# A minibinder against a cobalamin-binding protein

## The starting interface

We began with an 83-residue minibinder that laid two helices against a cobalamin-binding protein.

The target sequence: MDLSELVRFVVEGDADNAESFTLEALAQGIPAEDIVNTGLIPGMDIVGEKFTSREYFMPEMLVSARAMKRAMEHLRPLLVQSDGKTGPTAVCGTVTGDLHDIGISLVGMMLEGAGFEVIYLGPDNTADQFLDAMEKENAQVLCISALLTTTIKNMKGVVERAKERKIRNQMKIYVGGAPVTEKFAKDIESDGYRPDAGQGVKMIKEDLSLSGQINFIKTNHSAVQ

The starting design: QREEYKKFYERLVEIVYNLIKRYKNDDDAPEFLKEIIYATYYELKNMARAYKESDPELAKLLENYADEFKAKMEEALEELENQ

A model of the two together, with the target as the first chain:
């Protein structure tokens, strides 16, 4: 089977064919991890690139994310790790004073496509609500967004609160949203920023692999530079 | 800047209208299309809120775009459901 067709179905938002192609690939013995890594992730990467170039807008990304999620439903049970999770855990939401952010929901969906378990807190979360969820779920990644210039400062409060709790080093905190800049993200000492969901998820995957804080704890005997 | 937002708005209307037509025979299309319409509506509302203090006239324009978008797309979806 040619998994480039699955990439196309995801990019085009063809949920029915993405799902049926995935089921056929499984039936032919293609490993679920390979279907994710060579079909779904590359498809969403292309969608992210099209969004950055303004070839795609938010509605088109949502259509593609739907196709990806339809396929992922059949793959997730086959990717479960020994702790009953499919991979690392992320918490996503907007800061206090913000209501709706489709961008953070899309980040969450793309993280699910990359094998993450995602906890969606929805809008309007205090720093303590984010951090309580991080601790409750034993999560490794916190993605927060702010869409308003009046709420962007509340992102700093999340980072500062993690330091006050002395758990800042146990997590990666990523920030996003239209008013967020790379300079602001660095100034508040977050772990990173990208202007769109596709680049954001790529960065998170790379940081977890390179930093090894979560993965290297599980495999630190093999982390030889 | 206002001309860029007008073009952006007009593009969103075109995209979502074409999605409504494309999925007219999809059994779960009404639920999925409503989700897209409201997500786009809230994107426009959030853009308006971002300018509320710095450029209130632009914020009002974007709020009007959001309301117009929602009304147009809900009407288009209702027309599709009644075919």

Residues here are the binder's unless marked as the target's. Helix 1 ran along a largely nonpolar patch formed by target F57, P59 and V63. In the following loop, D26 and D28 made salt bridges with target R66, and helix 2 continued across to target I102, L147 and L148. Keep in mind that every structure and binding effect was computed, so however plausible, each is only a prediction.

## The nonpolar patch and its edges

Our first variant combined I15A and F32L. I15 had rested against target F57, P59 and E60, and F32 against target V63 and R66. By the model, it was far less likely to bind than the start. No reliable placement emerged, perhaps because too much nonpolar surface had gone at once.

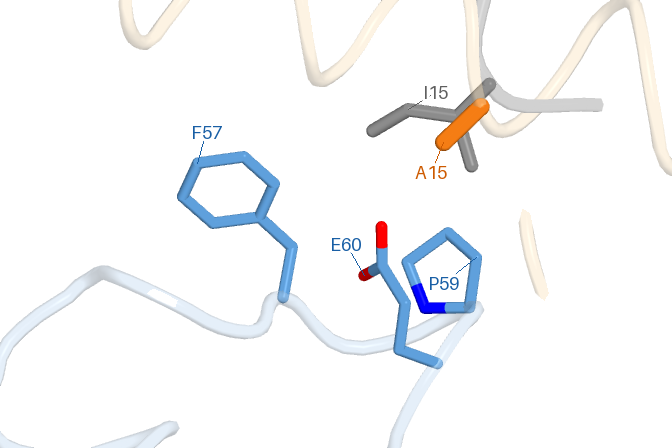
I15A beside target F57, P59 and E60, with the old side chain gray, the new one orange and target residues blue. In every panel, a dashed line is a polar contact in that particular model; the text goes by what most predictions agree on, which may be fewer bonds.

Next came F8M, L12F and E43L. F8 and L12 had both met target F57, L12 also met target P59, and E43 grazed target M58. The model judged binding much less likely. Yet the new side chains kept those partners, and only L19's contact with target P59 disappeared, so the contacts hardly explained the drop.

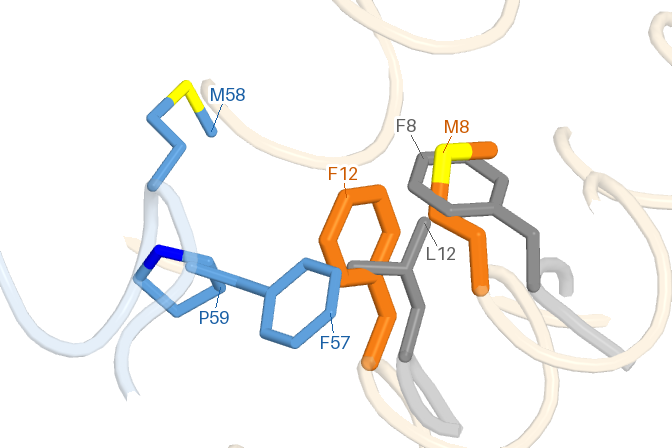
L12F and F8M with target F57, M58 and P59.

Now consider R11W, D28Q and R49M, which replaced residues touching target F57, R66 and L148, respectively. Predicted chances of binding fell sharply. The model could not place this variant with confidence, and no single edit could be blamed.

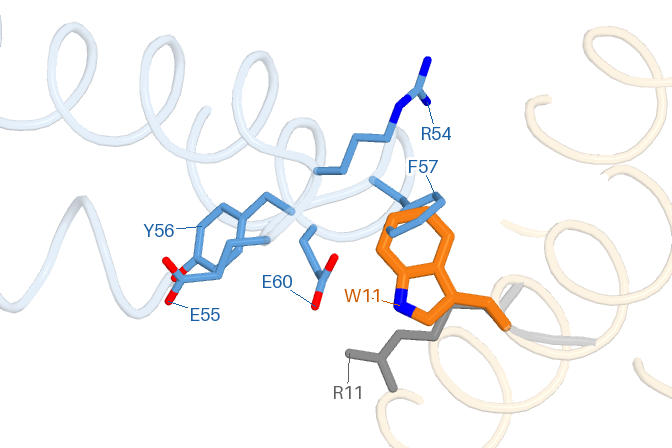
R11W, overlaid on the earlier pose, near target R54, E55, Y56, F57 and E60.

D28E and R49V revisited the salt bridge to target R66 and the contact with target L148. This variant was about as likely to bind, by the model, so the start remained the current lead. E28 only brushed target R66 and V49 had no lasting partner, suggesting that neither original contact was essential.

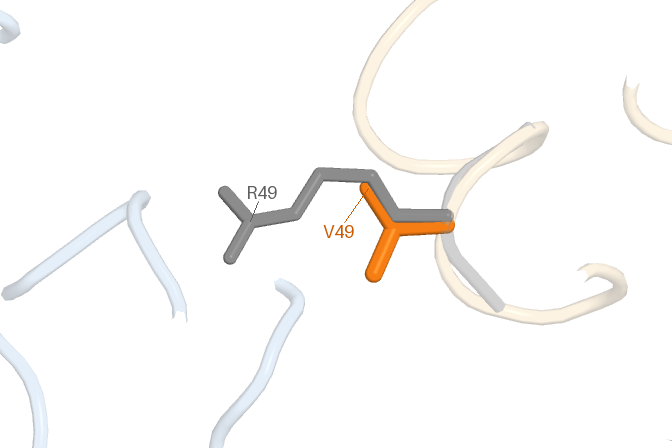
R49V, with the old binder overlaid on the new pose and no target residue near enough to draw.

I15A returned with Y23F and N46E. Besides I15's contacts around target F57, these altered Y23, which met target V63 and hydrogen-bonded to the backbone of target G13, and N46, which lay against target L147. The model rated it less likely to bind. E46 gained a hydrogen bond to target H100, but A15 only skimmed target E60, F23 lost its hydrogen bond, and D28's salt bridge went. The losses apparently outweighed the gain.

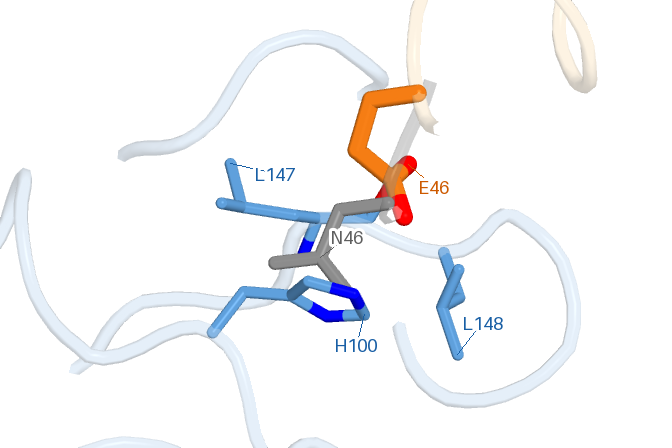
N46E with target H100, L147 and L148.

Another variant joined I15A to D26A and R49E. D26 had paired with target R66 while sitting near the like-charged target D16, and R49 had touched target L148. Binding became far less likely in the model, which found no dependable pose. Every variant containing I15A had fared poorly, hinting that alanine was too small there, though it was never tested alone.

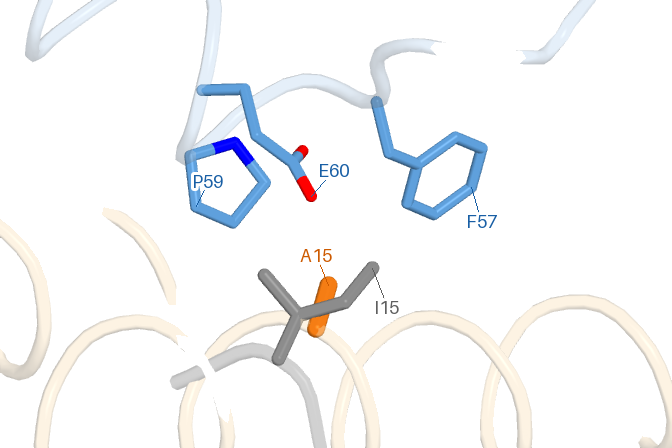
I15A against target F57, P59 and E60.

## Helix 2 and the loop before it

T40G and N46S shortened two side chains, one grazing target P59 and the other resting on target L147. By the model, this variant was more likely to bind, and it became the current lead. G40 still grazed target P59, S46 made no steady contact, and I15 lost target P59. However, A39 now reached target M58 and P59, and Y38 reached target H100. Smaller side chains may have let helix 2 settle closer.

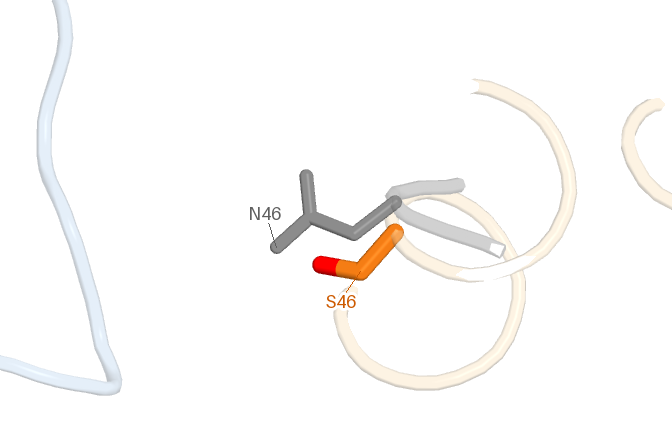
N46S, with the old binder overlaid on the new pose and no target residue within drawing range.

On that background came L19Y, D28T and F32H. L19 had covered target P59 and V63, D28 had paired with target R66, and F32 had met target V63 and R66. The modelled likelihood of binding dropped steeply. Y19 scarcely reached target V63, H32 kept only target R66, and T28 lost its partner. Despite new polar contacts elsewhere, R11, L12 and I15 all left target F57, which suggested that helix 1 had slipped off its patch.

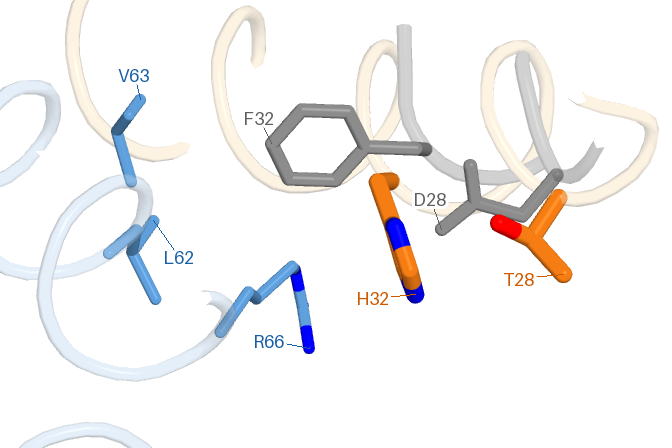
F32H and D28T with target L62, V63 and R66.

## Around target P59

What about L12Y with R49L? L12 sat against target F57 and P59, while R49 by now only brushed target L147. The model found binding about equally likely, and neither edit was kept. Y12 held the same partners and L49 rested on target L147. Position 12 evidently had room for a ring.

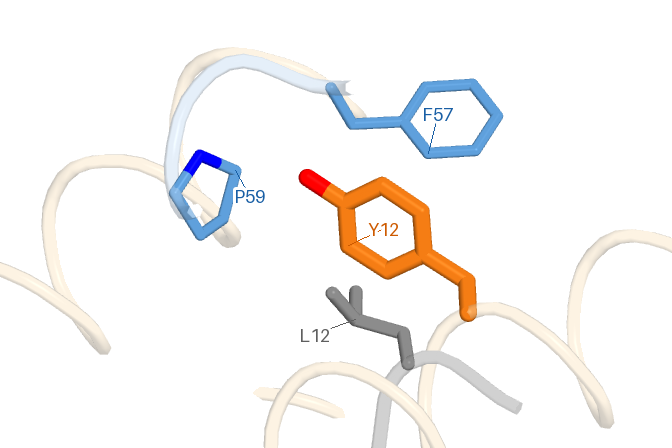
L12Y with target F57 and P59.

Then came I15V, D26T and A39S. I15 had touched target F57 and E60, D26 target R66, and A39 target M58, P59 and L62. Predicted chances of binding hardly moved, and the current lead stood. V15 kept isoleucine's partners, S39 lost target L62, and T26 gave up the salt bridge. Valine seemed to retain enough bulk, and this salt bridge also looked dispensable.

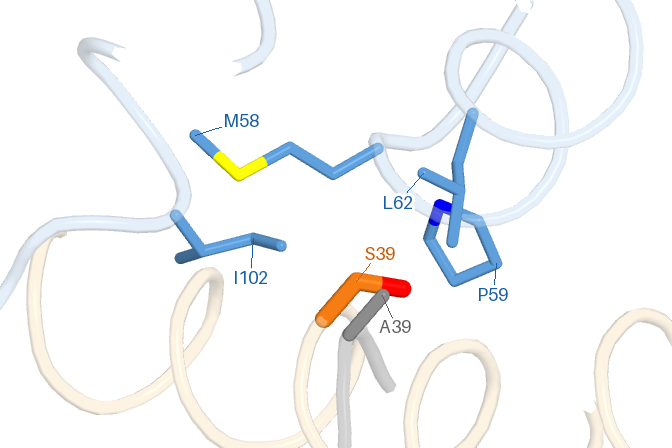
A39S among target M58, P59, L62 and I102.

L12I, L19M and F32W exchanged nonpolar residues, with L12 on target F57 and P59, L19 on target P59 and V63, and F32 on target V63 and R66. The result was less likely to bind, by the model. M19 added target E60 and W32 kept its partners, but I12 lost target P59. Isoleucine branches near the backbone and may have fitted that spot poorly.

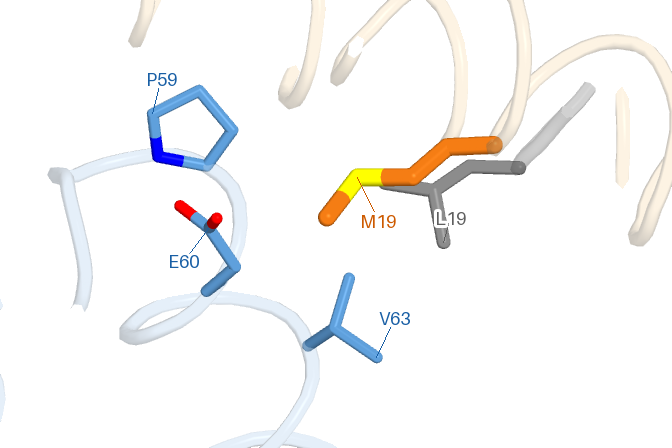
L19M with target P59, E60 and V63.

## Along helix 2

F32A, I36V and Y38R altered F32 at target V63 and R66, I36 at target P59 and L62, and Y38 at target H100 and I102. The model made this variant far less likely to bind and could not settle on a pose. Trimming positions 32 and 36 together plausibly left too little nonpolar surface, though the arginine may have contributed.

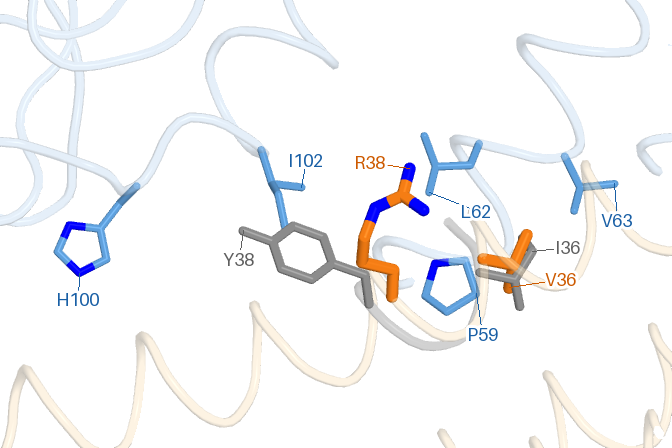
I36V and Y38R with target P59, L62, V63, H100 and I102.

Take Y23H, E35K and R49E. Y23 had hydrogen-bonded to target G13 and leaned on target V63 and R66, while E35 and R49 only grazed target L62 and L147, respectively. Binding was more likely by the model, making this the current lead. H23 and K35 touched the target lightly, but E49 hydrogen-bonded to the backbone of target T149 and met target A178 and P179. R22 also bonded to the backbone of target E12. These contacts may have helped, although R49E had earlier appeared in a much poorer variant.

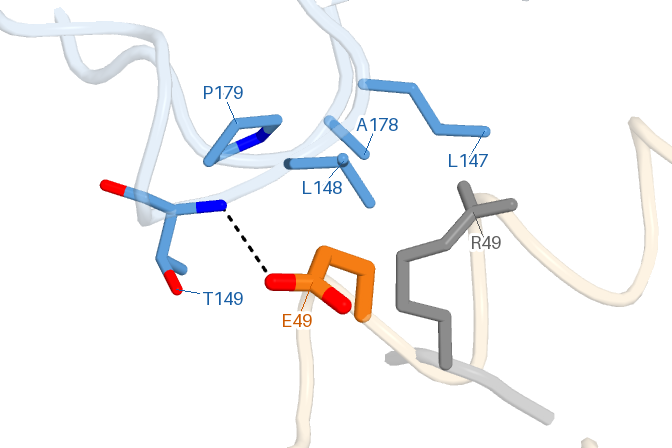
R49E with target L147, L148, T149, A178 and P179.

V16S, F32L and Y38E followed. V16 had rested on target P59, F32 on target V63 and R66, and Y38 lightly on target I102. The model again judged binding more likely, and all three edits entered the current lead. S16 and E38 touched their partners only faintly, L32 kept target R66, and E49 traded target A178 for L147, while I36 lost target P59 and L62. These contacts did not explain the gain. Still, leucine was acceptable at 32 here, pointing toward I15A as the likelier problem in the first variant.

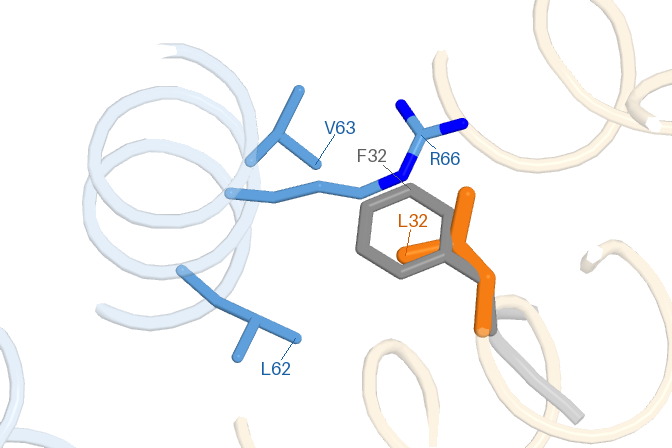
F32L with target L62, V63 and R66.

L12Q, L32V and E43I changed L12 at target F57 and P59, L32 at target R66, and E43, which now lay against target F57 and M58 and hydrogen-bonded to the latter's backbone. By the model, this variant was less likely to bind. V32 kept its partner, but Q12 lost target P59 and Y42 lost target H100. I43 met target M58 and P59, yet its side chain could not hydrogen-bond, a plausible part of the cost.

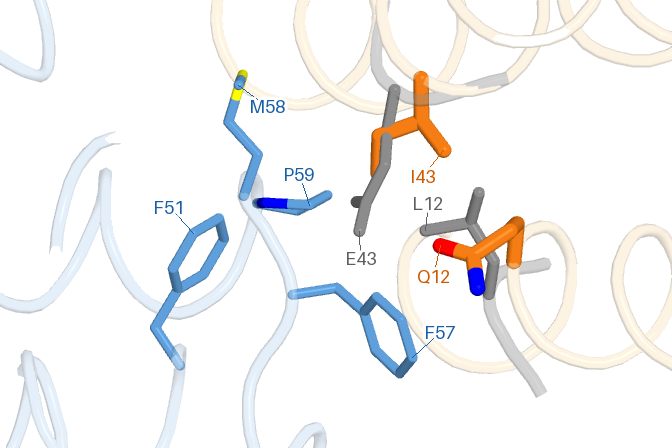
E43I and L12Q with target F51, F57, M58 and P59.

## The whole interface

The best design carried V16S, Y23H, F32L, E35K, Y38E, T40G, N46S and R49E. Its interface was confidently modelled, and it was predicted to be far more likely to bind than the start.

Its sequence: QREEYKKFYERLVEISYNLIKRHKNDDDAPELLKKIIEAGYYELKSMAEAYKESDPELAKLLENYADEFKAKMEEALEELENQ

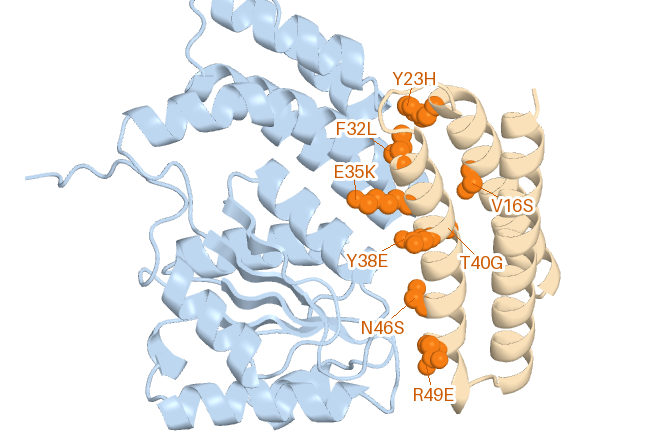
The final complex, with the target pale blue, the binder pale orange and the changed side chains as orange spheres.

So what did this target want? The predictions favored nonpolar cover over target F57, P59 and V63, supplied by F8, L12, I15, L19 and I36. Leucine or tyrosine suited position 12, isoleucine or valine position 15, and phenylalanine or leucine position 32. On helix 2, they favored small residues at 39, 40 and 46, with Y42 spanning target M58, H100, I102, G103 and L147.

Among polar contacts, the best design used R22 to reach the backbone of target E12 and G13, and E43 to reach that of target M58. D26 and D28 both paired with target R66, though either bridge seemed expendable alone. Since edits always came in groups, the warnings remain tentative: the predictions disfavored alanine at 15, replacing L19, losing position 12's contact with target P59, shrinking 32 and 36 together, and a nonpolar residue at 43.